# Substitutions in a minibinder against a flavodoxin-like protein

The target was a flavodoxin-like domain-containing protein from Limosilactobacillus.

Target sequence: MKTNMRELILYSTLFGHNLELSQLIAEHCPQMTRCGLAETSAAALANCNRLVLCPCTYGDGYLTPLEEQFFHQVQGMPLPHLSYLVVGAGDLDYGHAAFARAVLIFDRALHDQGARRLGAPIRVDYEETASGARQAVAQLKRARKEPEHG

Starting binder sequence: MSAEAKELVRQFKDLLRRVIERGENTAEVFIGVEKLAEAMLKAGVDIPAFVKYYLQLVRAYREYSFLSSRGEDTTEIAEKVKEAARKILAILN

Predicted structure:
């Protein structure tokens, strides 16, 4: 396989929390390119071997319109070369079933397309973005010790 | 407010007017609304009550979209979408 693959941090945000989360992760991952879902599409994943996805959740546990578009695009593309981690901020006041549910939705969607999970999906309350970022960075550093699929 | 922020707010208001005046509750319009809201956030637009009504708007649209996809009556929820959009416009004026 060619080594022209990209490493991406993609985020979606309504209130800036997942933007902040993605920024904190990027500070410790200078090799990864950070971009918003508003400025890209799932087509970028075709040339991507490592993804951190930071999705936001509507308070009642659903995807935003932009995230729904991205989700449908992902369902249409095999991703056998992609390793990923999904990490997102949500609002626990909506209860556990709705809490940061977009994280679980995208974790499953990526796995269903053949991507390999770098670690368990990370969900944090919007007041704990720094903790979420630290957890994500720790998992990414651990995964750096493993050979990538080529 | 910067010229960039003013232009983003203008475009955002135009999309909301399409919702209010035409009932244009489509994925295309609401993806555009989301993209502009994010751009406004990045440009430093900070209107405290805007976020509250923006949440009402996206929740109402989600319910509209769900009912519409099932072929169910959307009359009542469409009015809630318009109401939230009007509140946002009032704040941005």
């Amino acid at each position: 396989m060619k080594t022209n693959m990209r490493e991406l941090i993609l985020y979606s945000t309504l209130f800036g929390h997942n933007l902040e989360l993605s920024q904190l992760i990027a500070e410790h991952c200078p090799q990864m390119t950070r971009c918003g879902l508003a400025e890209t599409s799932a087509a970028a994943l075709a040339n991507c071997n490592r993804l951190v996805l930071c999705p936001c959740t509507y308070g009642d546990g659903y995807l935003t319109p932009l995230e729904e578009q991205f989700f449908h695009q992902v369902q249409g593309m095999p991703l056998p070369h992609l390793s990923y981690l999904v990490v997102g901020a949500g609002d626990l006041d909506y209860g556990h079933a709705a809490f940061a549910r977009a994280v679980l939705i995208f974790d499953r969607a990526l796995h269903d397309q053949g991507a390999r999970r770098l670690g368990a999906p990370i969900r944090v309350d919007y007041e704990e973005t720094a903790s979420g970022a630290r957890q994500a960075v720790a998992q990414l550093k651990r995964a750096r010790k493993e050979p990538e699929h080529g | 407010m910067s010229a960039e922020a003013k232009e983003l707010v203008r475009q955002f208001k135009d999309l909301l007017r399409r919702v209010i005046e035409r009932g244009e509750n489509t994925a295309e319009v609401f993806i555009g609304v989301e993209k502009l809201a994010e751009a406004m956030l990045k440009a430093g637009v900070d209107i405290p009550a805007f976020v509250k009504y923006y949440l009402q708007l996206v929740r109402a649209y989600r319910e509209y979209s769900f009912l519409s996809s099932r072929g169910e009556d959307t009359t009542e929820i469409a009015e809630k979408v318009k109401e939230a959009a009007r509140k946002i416009l009032a704040i941005l004026n």

All structures and binding outcomes here were predicted by computer, and none was measured experimentally.

Step 1. With the starting binder as the reference, E34->V in helix 2 made computed binding go down. The glutamate had hydrogen-bonded to target T64 and the backbone of target L66, resting against both residues. Valine's side chain cannot form such bonds, which may be why the variant could not be placed reliably on the target.

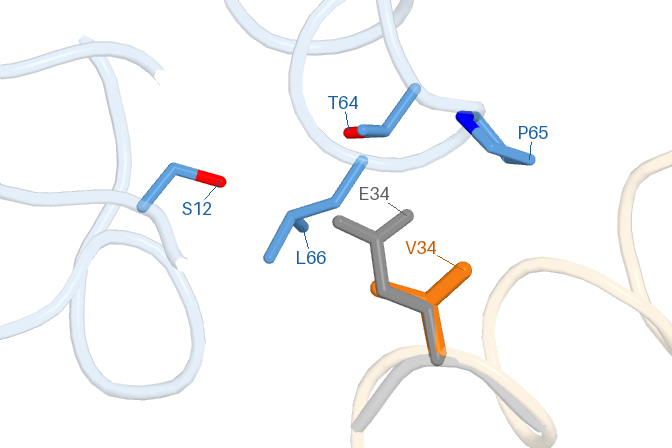
E34->V overlaid on the reference pose near target T64, P65 and L66, with the old side chain gray, the new one orange and target residues blue. Each close-up shows one of several predicted models, with close polar atoms joined by dashes; some don't hold up in repeat predictions, and the text doesn't count them.

Step 2. E38->R, one turn along helix 2, was predicted to destabilize the complex. The glutamate had lain against target T13, close to the like charge of target E39. A positive charge might seem better suited there, but the arginine variant had no dependable pose, and the contacts did not explain the loss.

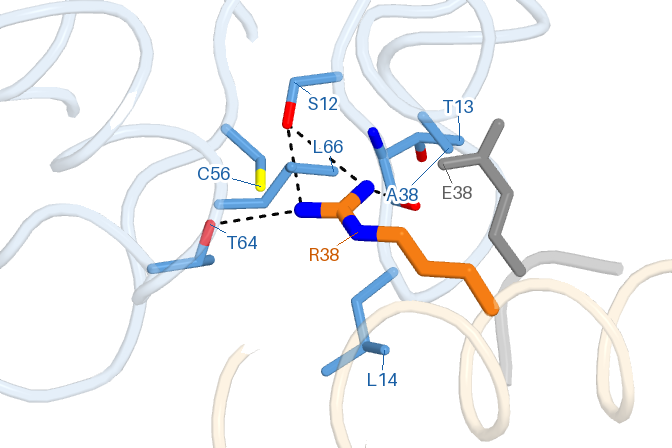
E38->R with target S12, T13, L14 and A38.

Step 3. The predicted effect of I31->V, also in helix 2, was negative. Isoleucine had nestled against target P65, L66 and Q69. Valine is one carbon smaller and perhaps covered this helical patch less well, though the variant's placement was too uncertain to tell.

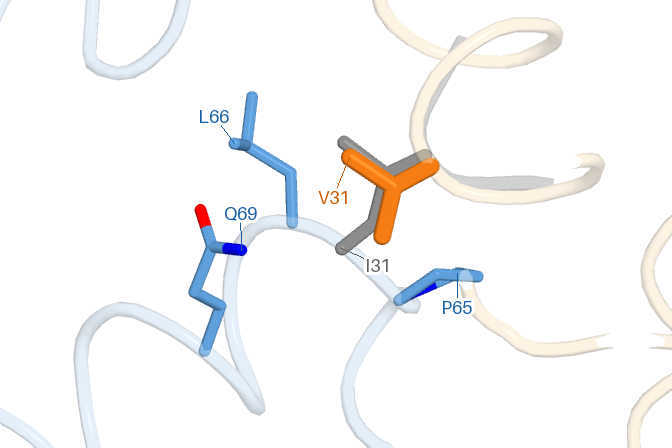
I31->V with target P65, L66 and Q69.

Step 4. F66->I in helix 3 was predicted to be helpful, and this variant became the reference. Neither side chain made a consistent contact with the target, so the interface offered no direct explanation. An effect on the binder's own packing was one possibility.

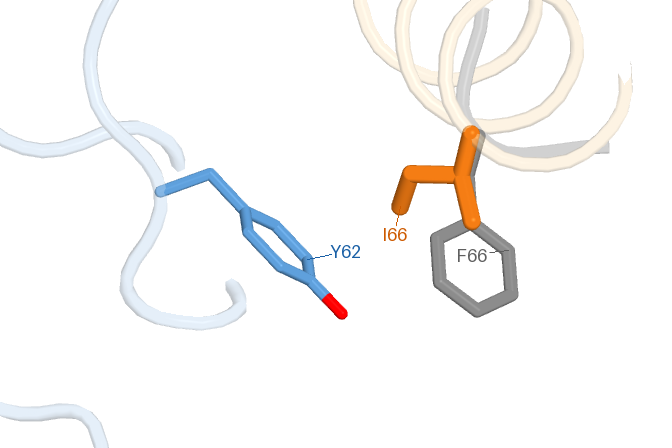
F66->I with target Y62.

Step 5. With K42->Y in helix 2, computed binding went down sharply. Lysine had formed a salt bridge with target E39 while touching and hydrogen-bonding to target Y11. The variant gave no trustworthy pose, plausibly because a neutral ring could not replace the charge pair.

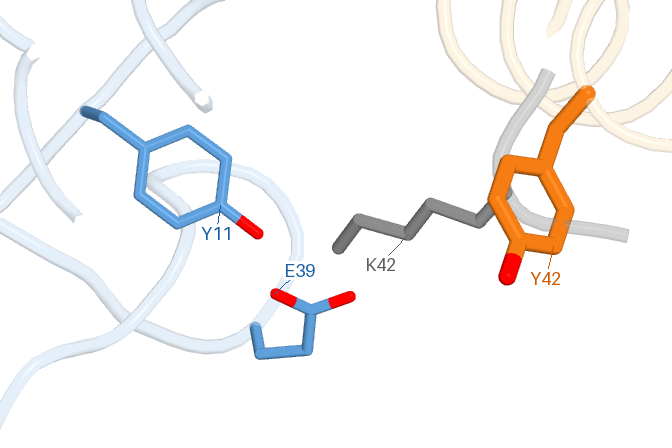
K42->Y with target Y11 and E39.

Step 6. E34->W was predicted to be very harmful. The glutamate's hydrogen bonds to target T64 and the L66 backbone gave way to an uncertain binding arrangement. Tryptophan offers much more surface, but that apparently could not stand in for a compact hydrogen-bond acceptor.

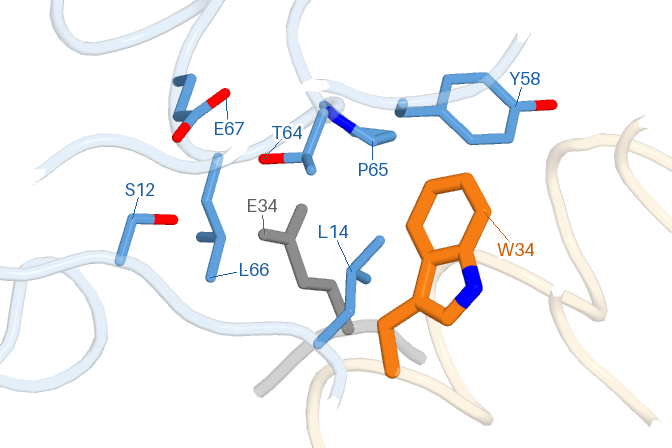
E34->W with target L14, Y58, T64, P65 and L66.

Step 7. A variant combining E34->Y in helix 2 with R62->N in helix 3 was predicted to bind far worse. It gave up both the glutamate that bonded to target T64 and L66 and an arginine that lay against target Y62 and paired with target E68. No reliable pose emerged, and the cost could not be divided between the substitutions.

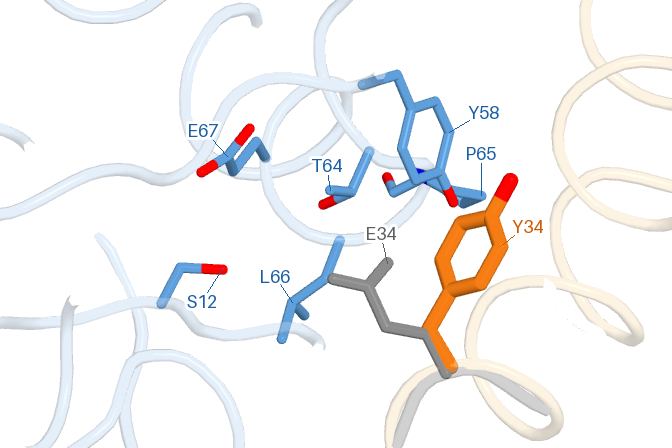
E34->Y overlaid on the reference pose near target Y58, T64, P65 and L66.

Step 8. V51->K in helix 3 made computed binding go up sharply, and it joined F66->I in the reference. Both valine and lysine leaned on target F15, so the contacts alone did not account for the gain. Lysine's long hydrocarbon stem can lie along an aromatic ring, and its charge might have suited the nearby target D91, although no salt bridge was seen.

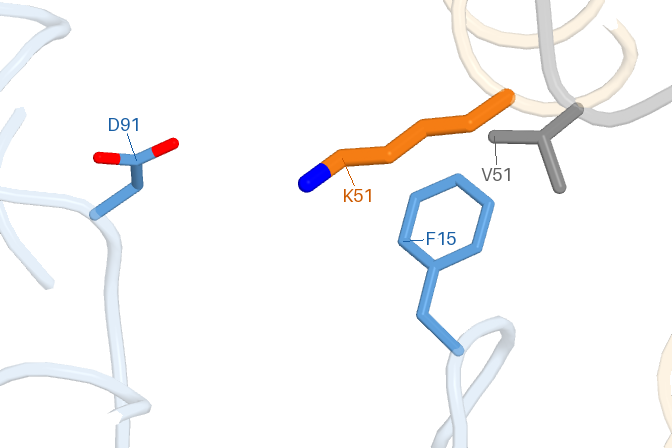
V51->K with target F15 and D91.

Step 9. Together, L41->T and K42->I in helix 2 were predicted to destabilize the complex greatly. Threonine kept leucine's contact with target F15 and added a hydrogen bond to the backbone of target L14. Isoleucine only grazed target Y11 and L19, losing lysine's hydrogen bond and salt bridge. Elsewhere, binder R59 met target D60, and binder E38 was no longer close to target E39. Losing the lysine was a likely cause, though this pair did not isolate it.

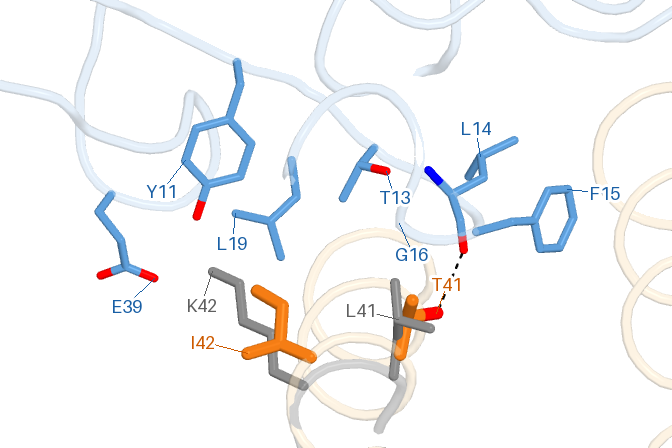
L41->T and K42->I with target Y11, L14, F15, L19 and E39.

Step 10. L41->F was predicted to be harmless but no real help, and the reference stayed unchanged. Phenylalanine preserved the contact with target F15 and also reached target G16. This loop seemed to accept either hydrophobic side chain without rewarding the larger one.

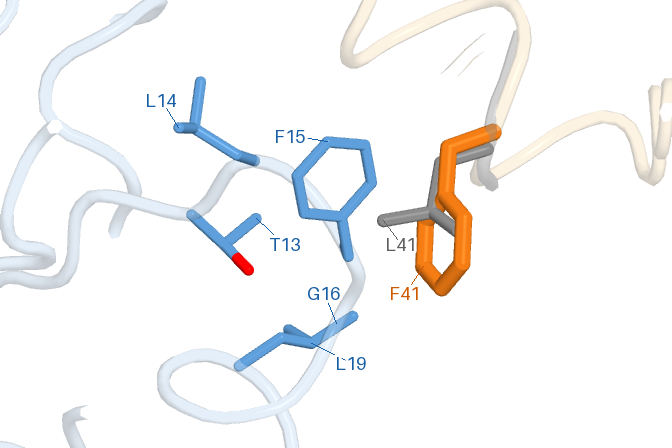
L41->F with target L14, F15 and G16.

Step 11. On its own, K42->L had a negative predicted effect. Leucine still touched target L19, but the hydrogen bond to target Y11 and the salt bridge to target E39 were gone. Binder E38 also ceased to sit near that like-charged glutamate, evidently without making up the loss. As in steps 5 and 9, lysine's charged tip appeared to matter.

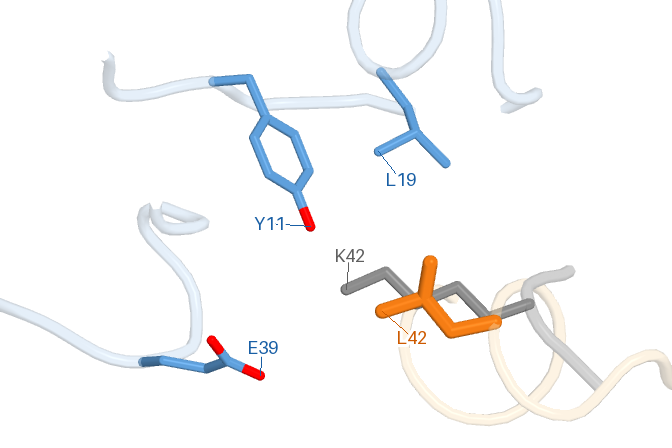
K42->L with target Y11, L19 and E39.

Step 12. Computed binding went far down with E34->F. The modelled complex was too uncertain to show new contacts. Phenylalanine has no polar atoms in its side chain to offer target T64 or the L66 backbone, which fitted the pattern at this position.

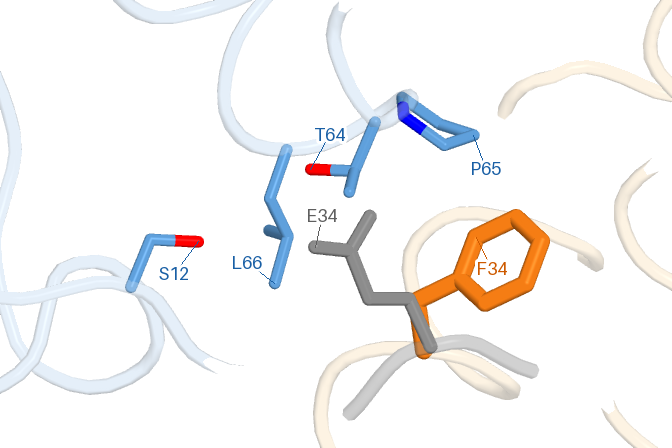
E34->F with target S12, T64, P65 and L66.

Step 13. The E34->P variant was predicted to bind much worse and could not be positioned with confidence. Proline removed the same hydrogen bonds to target T64 and L66. It may also have distorted helix 2, although the other replacements suggested that losing the carboxylate was damaging enough.

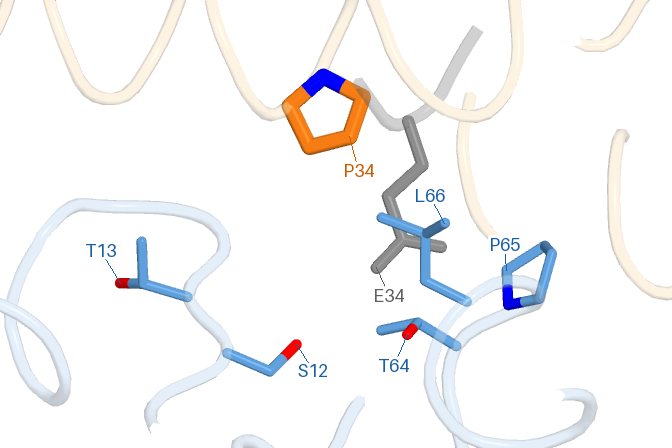
E34->P with target S12, T13, T64, P65 and L66.

Step 14. R59->D in helix 3 was predicted to stabilize the complex and was carried into the reference. Arginine had formed a salt bridge with target D60, whereas aspartate merely brushed target Y58 and Y62. Binder L55 gained contact with target Y58, while binder Y54 lost target L14 and binder R62 lost its salt bridge to target E68. These changes did not readily explain the gain, though the helix may have settled differently.

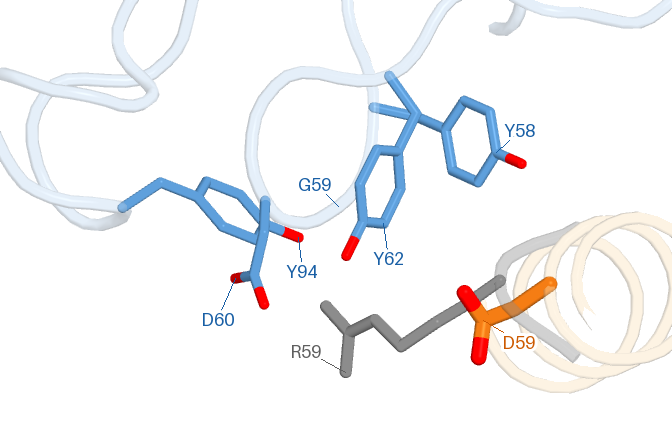
R59->D with target Y58, D60, Y62 and Y94.

Step 15. Pairing E34->L with R62->F had a strongly negative predicted effect. Leucine touched target P65 but made neither of glutamate's hydrogen bonds, and phenylalanine exchanged arginine's contact with target Y62 for target Y58, T64 and P65. Binder K35 and E38 gained contacts, but binder K42 lost its hydrogen bond to target Y11, and binder L55 left target Y58. The new packing probably could not compensate for losing E34, although both substitutions may have contributed.

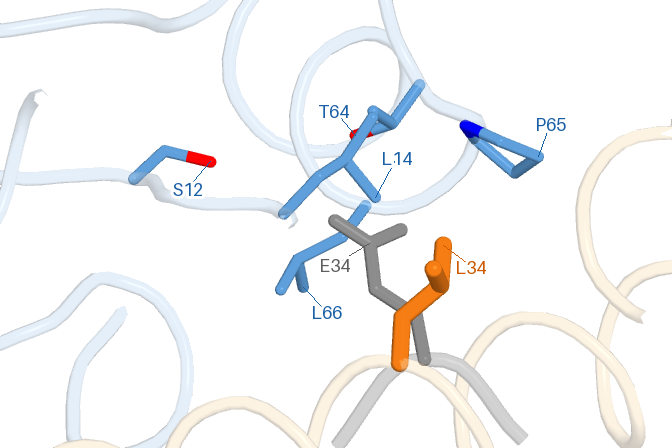
E34->L with target L14, T64, P65 and L66.

Step 16. With P48->N and V58->L in helix 3, computed binding went up, and both entered the reference. Proline had made no lasting target contact, and asparagine only skimmed target F15. Leucine kept valine's contacts with target Y58 and P65, reached target L14, and hydrogen-bonded through its backbone to target Y58. Binder E34 and Y54 also gained contact with target L14, as did binder I47 with target F15. Fuller hydrophobic packing was a plausible reason, but neither substitution was tested alone.

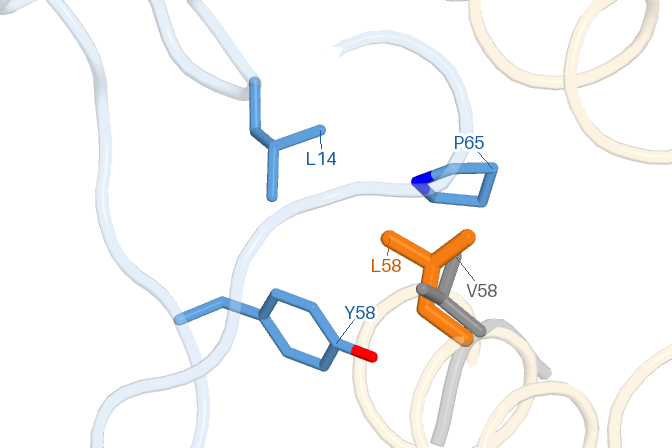
V58->L with target L14, Y58 and P65.

The best design overall came from step 16 and carried P48->N, V51->K, V58->L, R59->D and F66->I. It was predicted to bind far better than the starting binder, and its interface was modelled with confidence.

Final binder sequence: MSAEAKELVRQFKDLLRRVIERGENTAEVFIGVEKLAEAMLKAGVDINAFKKYYLQLLDAYREYSILSSRGEDTTEIAEKVKEAARKILAILN

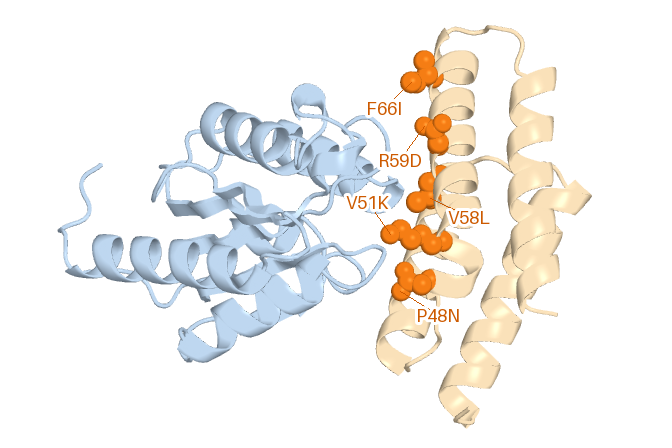
The whole final complex, with the target pale blue, the binder pale orange and the side chains that differ from the start as orange spheres.

Against this target, the predictions favored two polar anchors on binder helix 2: glutamate at 34, bonding to target T64 and the L66 backbone, and lysine at 42, pairing with target Y11 and E39. Beside them, isoleucine was preferred to valine at 31, while position 41 accepted leucine or phenylalanine.

On helix 3, they favored side chains long enough to cover target L14, F15, Y58 and P65. Lysine at binder position 51 gave the largest predicted gain, and binder Y54, L55, L58 and Y61 completed that surface, with L58 tested only alongside N48. Aspartate at 59 and isoleucine at 66 were also preferred, for unclear reasons.

The predictions argued against arginine at binder position 38 and, above all, against trading either anchor for a hydrophobic or aromatic side chain, even when new contacts appeared in return.